# Reshaping an antibody's interface with a RelE/ParE family toxin

An arginine projects from a strand of the target, a bacterial type II toxin-antitoxin system RelE/ParE family toxin. It belongs to a site that mixes basic side chains with aromatic and aliphatic ones.

Target sequence: MKVLWHGEARAEANAATAFYNEKQPGLAQRFLDDLEEALRRIRRHPQAYRQMDGEIRKCRVAHFPYGVIYRVRPDFIEVIAVMHLRRSPGYWEQRA

The binder is an antibody Fv, numbered sequentially along each chain.

Starting design: VH: QITLKESGPTLVKPTQTLTLTCTFSGFSLSDDDVEVSWIRQPPGKALEWLASINDEYDKNYNPSLKSRLTVTKDTSKNQVVLTMTNMDPVDTATYYCAREIHGNLAYWGQGTLVTVSS VL: DIQMTQSPSSLSTSVGDRVTITCRASQDIDDMLAWYQQKPGKAPKLLIYDASKLQSGVASRFSGSGSGTDFTFTISSLQPEDVATYFCQQTFLKPYTFGQGTKLEIK

Folding the sequences together gives this model.
Amino acid sequence: MKVLWHGEARAEANAATAFYNEKQPGLAQRFLDDLEEALRRIRRHPQAYRQMDGEIRKCRVAHFPYGVIYRVRPDFIEVIAVMHLRRSPGYWEQRA
Amino acid sequence: QITLKESGPTLVKPTQTLTLTCTFSGFSLSDDDVEVSWIRQPPGKALEWLASINDEYDKNYNPSLKSRLTVTKDTSKNQVVLTMTNMDPVDTATYYCAREIHGNLAYWGQGTLVTVSS
Amino acid sequence: DIQMTQSPSSLSTSVGDRVTITCRASQDIDDMLAWYQQKPGKAPKLLIYDASKLQSGVASRFSGSGSGTDFTFTISSLQPEDVATYFCQQTFLKPYTFGQGTKLEIK
Repeated sequence: MKVLWHGEARAEANAATAFYNEKQPGLAQRFLDDLEEALRRIRRHPQAYRQMDGEIRKCRVAHFPYGVIYRVRPDFIEVIAVMHLRRSPGYWEQRA
Repeated sequence: QITLKESGPTLVKPTQTLTLTCTFSGFSLSDDDVEVSWIRQPPGKALEWLASINDEYDKNYNPSLKSRLTVTKDTSKNQVVLTMTNMDPVDTATYYCAREIHGNLAYWGQGTLVTVSS
Repeated sequence: DIQMTQSPSSLSTSVGDRVTITCRASQDIDDMLAWYQQKPGKAPKLLIYDASKLQSGVASRFSGSGSGTDFTFTISSLQPEDVATYFCQQTFLKPYTFGQGTKLEIK
């Protein structure tokens, strides 16, 4: 099943990567590896993670305070946000 | 009022497996984003974080103890369970469960002293 | 692992005095640091999170400051009930790590 990204979700992932790149050598790569693993888990088990509102679900990025906000469409998985967990849920609702 | 309480044996023998249960009141473990951590404190020493669990797919273990630790969540009983294998006298400590909010340990159980001796 | 170095290890001072405890991280942890109070026989209590934010229900005489690697915890006017051990914790990366603690006593 293909994964399609909202532009703002990709921007959030890039911003998190840049943030960790400034903090420690190798940390940005660790974030990307754990983000990729979260996406792999979503692709294998699209319905396994907690529903937030309607069809929208959240899968935690391991070791980092981020979650992948996504929705399962008939032919693809839609990544709506890469959300820092301190933000209020729902700021991404306009993307849906 | 959120409360947490640890339960389990207070004395184990070397090589035995320790199983501790954290029971919650004032919230449901089935609610979203309830993350629980286990922390221990040997007598007179610093706190050591052991593990955390958000759900079955989001668990974290202290790398130095990873091979010995298992954490599970039982939402039907509103409990989190820690299992630690091959106990040794150096593992003698007070064991706490705590609710983690973005890394901050905001709510703690009272702790349970576990003594490991022959 | 991120090492947290806390000082002093113990401190004895008088009621009404200003108390300062420091914590240093082995790497930049931004503002992701918490401070805890632990009284004998009790679980730790969260006082300060995100380096400087006061936890709900905590007295205003407690404060925190710092970012990066150097952090400070302050009690503006020591009260008798503040006799405890105080710990810092980095909340930046798992495994979370703690300072060794500062035992605070009243003369």

Every structure and outcome here is inferred from computer predictions, and none is measured. Each round alters the best design so far, called the parent.

## Round 1: light-chain L93->F

Problem: Light-chain L93, in CDR-L3, rests against target L27 and F64. Would L93->F tighten or loosen the grip on the target?

Solution: Loosen it, the prediction says. No reliable pose emerges, but a rigid aromatic ring may be too bulky for the space that leucine fills.

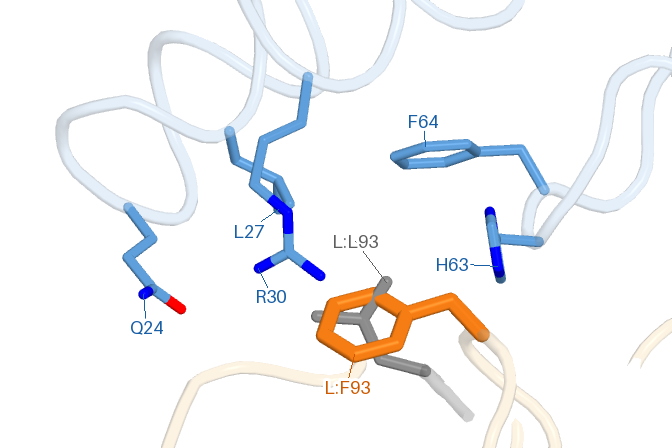
Light-chain L93->F, with the old side chain in gray, the new one in orange and target residues, including L27 and F64, in blue. The close-ups each come from a single predicted structure, whose polar contacts are dashed; the text goes by what most predictions agree on, which may be fewer bonds.

## Round 2: light-chain Y49->D and L93->E

Problem: Light-chain Y49, in the framework, has no consistent target contact, while L93 meets target L27 and F64. Would Y49->D with L93->E be a step backward?

Solution: Yes, predicted binding worsens. The new contacts are uncertain. A carboxylate probably suits those hydrophobic partners poorly, though losing the framework tyrosine could also matter.

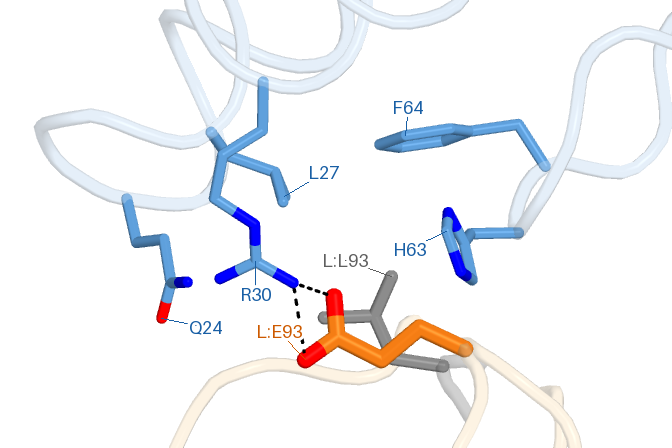
Light-chain L93->E beside target L27, R30 and F64.

## Round 3: heavy-chain N60->T

Problem: Heavy-chain N60, in CDR-H2, only grazes target H63. Would the N60->T variant bind better or worse than the parent?

Solution: Worse than the parent, as modelled. Threonine brings a branch and a hydroxyl close to the backbone, but without a dependable pose, the contacts do not explain the loss.

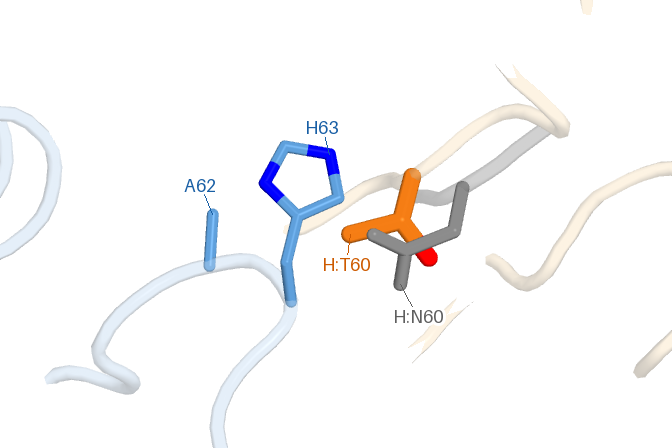
Heavy-chain N60->T near target A62 and H63.

## Round 4: light-chain L93->R

Problem: Light-chain L93 lies against target L27 and F64. Should we expect L93->R to leave binding intact, or alter it?

Solution: Alter it, with a predicted turn for the worse. The arginine cannot be placed with confidence. Its long, charged side chain is probably a poor substitute for leucine on this nonpolar patch.

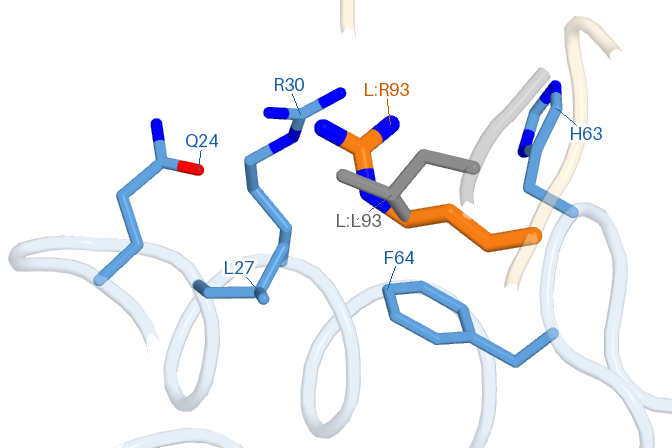
Light-chain L93->R with target L27, R30 and F64.

## Round 5: heavy-chain N60->T and H102->D

Problem: Heavy-chain N60 brushes target H63. Heavy-chain H102, in CDR-H3, touches target L85 and R86 and hydrogen-bonds to the L85 backbone. Would N60->T with H102->D set the binder back?

Solution: Yes, computed binding weakens, and the pose is unresolved. N60->T is already unfavorable alone, so this pair says little about the aspartate.

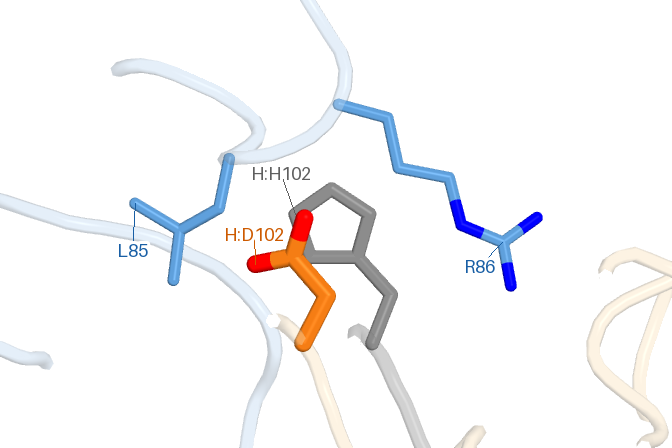
Heavy-chain H102->D beside target L85 and R86.

## Round 6: heavy-chain D31->S and D32->N

Problem: In CDR-H1, heavy-chain D31 skims target R50, and heavy-chain D32 presses against it. Would a variant with D31->S and D32->N bind better or worse?

Solution: Worse, by prediction. No trustworthy contacts are available. Removing neighboring negative charges may reduce attraction to the arginine, but neither change can be singled out.

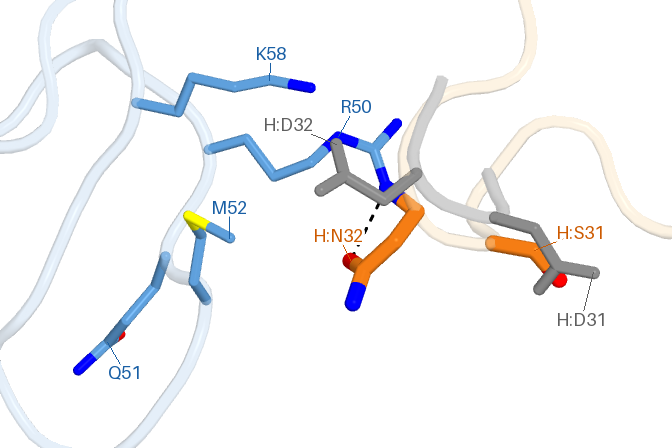
Heavy-chain D31->S and D32->N near target R50 and K58.

## Round 7: heavy-chain D58->Q

Problem: Heavy-chain D58, in CDR-H2, lies against target R60, the strand arginine, and forms a salt bridge with it. Would D58->Q strengthen or weaken the hold?

Solution: The modelled hold weakens, and no clear pose results. Glutamine gives up the charge while staying polar, so it plausibly loses the salt bridge and offers little in return.

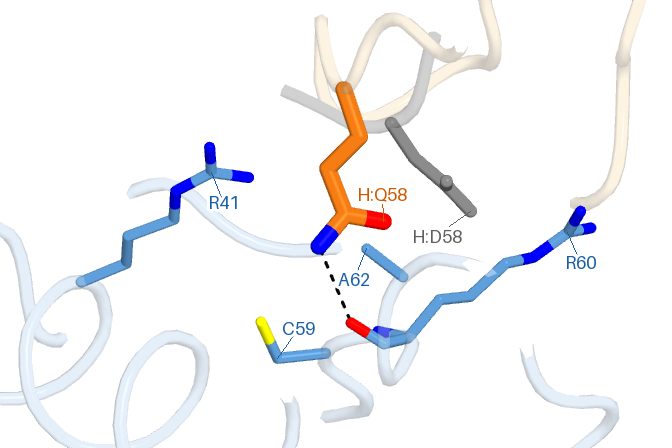
Heavy-chain D58->Q among target R41, R60 and A62.

## Round 8: heavy-chain H102->D

Problem: Heavy-chain H102 contacts target L85 and R86, with a hydrogen bond to the L85 backbone. Should H102->D alone leave binding intact?

Solution: No, binding is expected to suffer. An acid near target R86 looks attractive, yet the complex has no convincing arrangement. The shorter aspartate probably cannot reproduce histidine's ring packing and hydrogen bond.

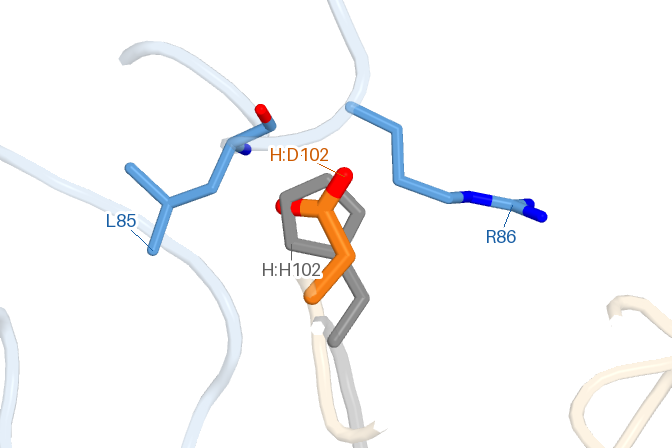
Heavy-chain H102->D with target L85 and R86.

## Round 9: heavy-chain D58->L

Problem: The parent is still the starting design, with heavy-chain D58 salt-bridged to target R60. Would D58->L tighten or loosen the grip?

Solution: Tighten it, according to the prediction, and this variant becomes the parent. Leucine loses the salt bridge but nestles against target R60 and A62. Elsewhere, heavy-chain Y57 trades target Y49 for H45, heavy-chain D55 picks up target Y49, and light-chain M32 reaches target P65.

Arginine has a hydrocarbon stem as well as a charged tip. Covering that stem and the nearby alanine may repay the lost charge, which would explain why leucine fares better than polar glutamine.

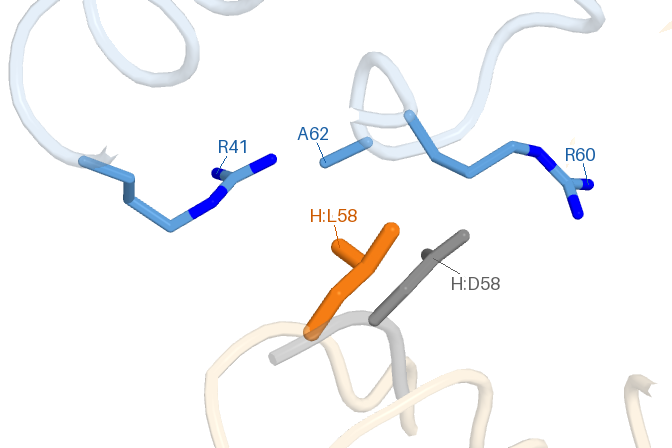
Heavy-chain D58->L among target R41, R60 and A62.

## Round 10: heavy-chain D31->G and light-chain F92->L

Problem: Heavy-chain D31 just reaches target R50. Light-chain F92, in CDR-L3, sits against target F19, Y20, K23 and L27. Would D31->G with F92->L be a step backward?

Solution: Yes, predicted binding worsens sharply, leaving no reliable pose. Leucine may cover this helical surface less fully than phenylalanine, and glycine may loosen CDR-H1. Their effects cannot be separated.

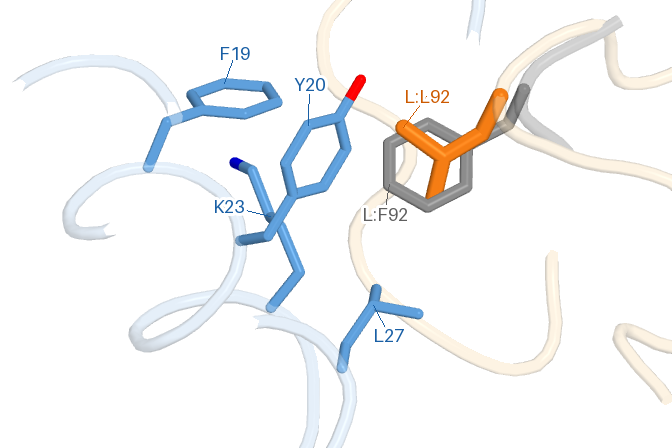
Light-chain F92->L beside target F19, Y20, K23 and L27.

## Round 11: heavy-chain D31->T

Problem: Heavy-chain D31 makes only glancing contact with target R50. Would the D31->T variant bind better or worse than the parent?

Solution: Neither; predicted binding is about the same, and the parent keeps its aspartate. Threonine makes no lasting target contact, which suggests that the charge at this position contributes little.

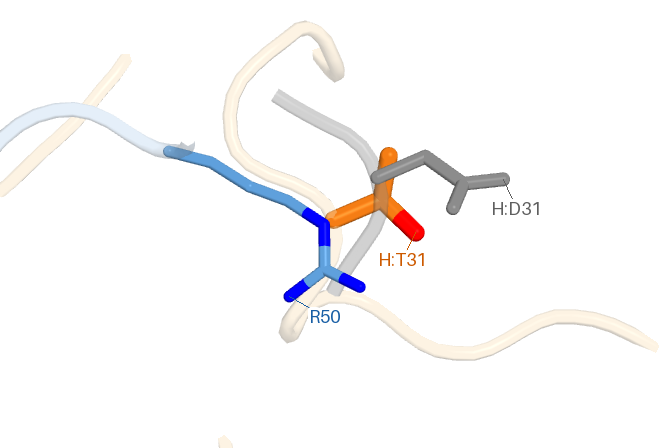
Heavy-chain D31->T near target R50.

## Round 12: heavy-chain E35->W and light-chain L93->T

Problem: Heavy-chain E35, in CDR-H1, forms a salt bridge with target R60. In this parent, light-chain L93 touches target H63 and F64. Should we expect E35->W with L93->T to preserve binding, or alter it?

Solution: Alter it, much for the worse in the prediction. The geometry is uncertain. Tryptophan replaces the remaining salt-bridge partner of target R60 with a bulky ring, while threonine offers less nonpolar surface than leucine. Either could be costly.

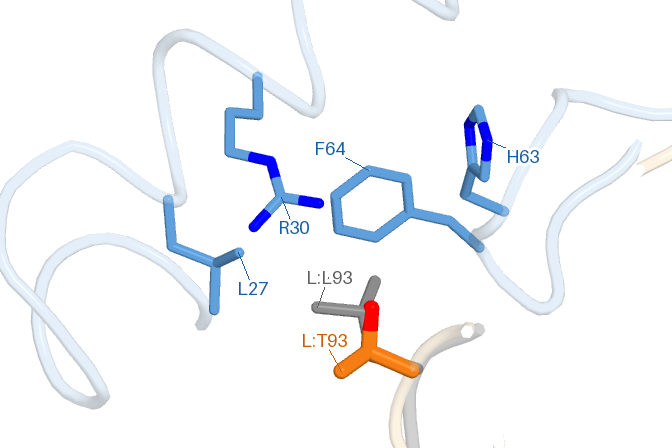
Light-chain L93->T, laid onto the parent's pose, with target L27, H63 and F64.

## Round 13: heavy-chain E35->W and light-chain D28->Y

Problem: Heavy-chain E35 pairs with target R60, and light-chain D28, in CDR-L1, pairs with target K23. Would E35->W with D28->Y tighten or loosen the grip?

Solution: Loosen it greatly, as computed, with no credible pose. Both changes swap a salt-bridging acid for a large aromatic. E35->W is shared with the previous round, which makes it suspect, but it is not tested alone.

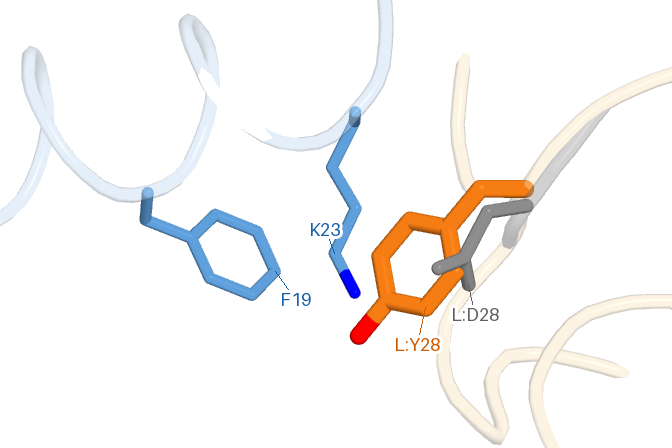
Light-chain D28->Y, laid onto the parent's pose, near target F19 and K23.

## Round 14: heavy-chain S30->G and H102->L

Problem: Heavy-chain S30, in CDR-H1, lightly brushes target R50, while heavy-chain H102 engages target L85 and R86. Would S30->G with H102->L be a step backward?

Solution: Yes, a large one for predicted binding. The new contacts cannot be assigned. Leucine's side chain cannot hydrogen-bond to the target backbone, a plausible cause, although added flexibility from glycine may contribute.

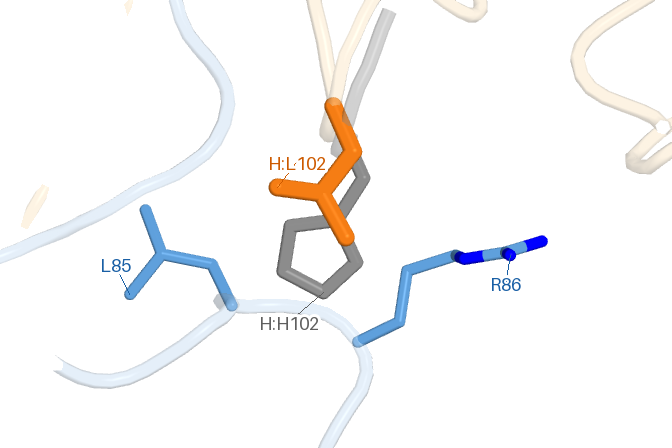
Heavy-chain H102->L beside target L85 and R86.

## Round 15: heavy-chain H102->G

Problem: Heavy-chain H102 leans on target L85 and R86 and hydrogen-bonds to the L85 backbone. Would the H102->G variant bind better or worse than the parent?

Solution: Far worse, the model predicts, and the pose is in doubt. Glycine removes the side chain entirely, so the loss probably reflects histidine's missing contacts, perhaps along with a floppier CDR-H3.

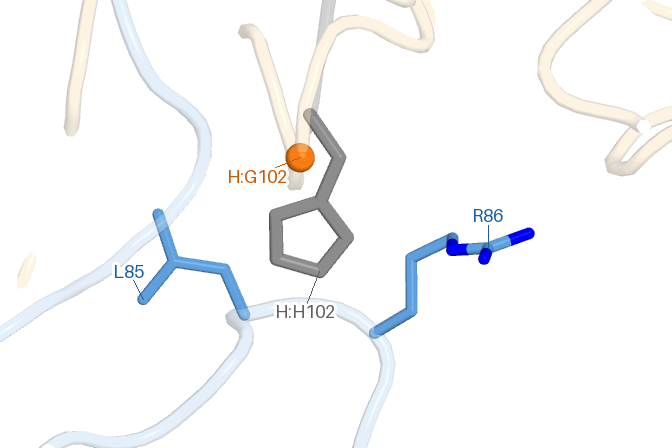
Heavy-chain H102->G near target L85 and R86.

## Round 16: heavy-chain D31->T and N60->V

Problem: Heavy-chain D31 grazes target R50, and heavy-chain N60 scarcely reaches target A62 and H63. Should we expect D31->T with N60->V to leave binding intact, or alter it?

Solution: Alter it, with a large predicted improvement, and both changes are kept. Threonine now rests on target R50 and valine on target H63, while light-chain L93 regains contact with target L27.

D31->T alone makes little difference, so the gain likely comes from valine or from the combination. Valine resembles threonine in shape but has a methyl in place of the hydroxyl. The contrast with N60->T therefore suggests a preference for nonpolar contact, although that change is tested on a different parent.

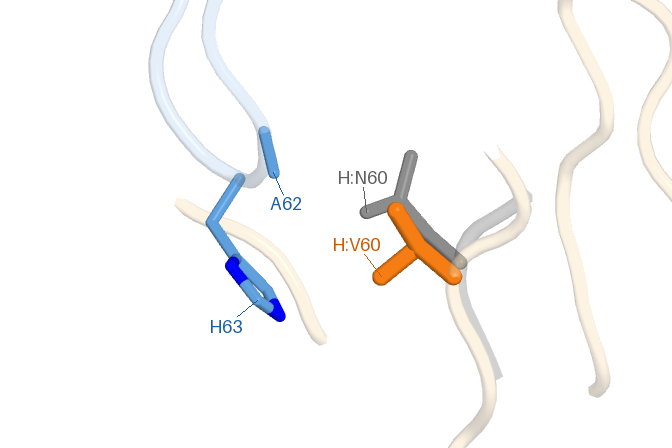
Heavy-chain N60->V beside target A62 and H63.

## The design with heavy-chain D31->T, D58->L and N60->V

The best design of the series carries these three changes and the starting light chain. Its predicted binding is far better than that of the starting design, and its interface is modelled with moderate confidence.

Final design: VH: QITLKESGPTLVKPTQTLTLTCTFSGFSLSTDDVEVSWIRQPPGKALEWLASINDEYLKVYNPSLKSRLTVTKDTSKNQVVLTMTNMDPVDTATYYCAREIHGNLAYWGQGTLVTVSS VL: DIQMTQSPSSLSTSVGDRVTITCRASQDIDDMLAWYQQKPGKAPKLLIYDASKLQSGVASRFSGSGSGTDFTFTISSLQPEDVATYFCQQTFLKPYTFGQGTKLEIK

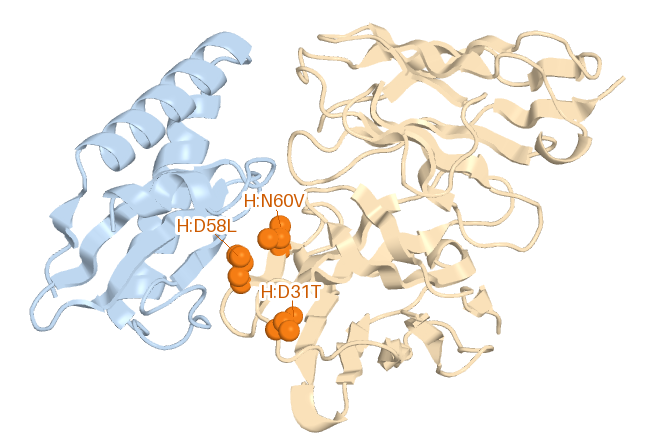
The whole final complex, with the target in pale blue, the binder in pale orange and side chains that differ from the start as orange spheres.

## What this target wants from a binder

The predictions favor aliphatic side chains in CDR-H2: leucine at heavy-chain 58 against target R41, R60 and A62, and valine at heavy-chain 60 against target H63. The valine's support comes only in combination with threonine at heavy-chain 31. They also favor keeping histidine at heavy-chain 102 for packing and hydrogen bonding with target L85, and leucine at light-chain 93 against target L27, H63 and F64.

Light-chain F92 supplies an aromatic ring for target F19, Y20, K23 and L27. Acids meet the target's basic residues: heavy-chain D33 pairs with K58, heavy-chain E35 with R60, light-chain D28 with K23, and light-chain D31 and D50 with R86. The case for keeping these is less direct, resting on modelled contacts and, for some, on paired changes.

The predictions argue against phenylalanine or a charge at light-chain 93, glutamine at heavy-chain 58, threonine at heavy-chain 60, and aspartate or glycine at heavy-chain 102. A nearby target arginine does not always call for an acid: at R60, the favored arrangement is one acid for the charge and a leucine packed alongside.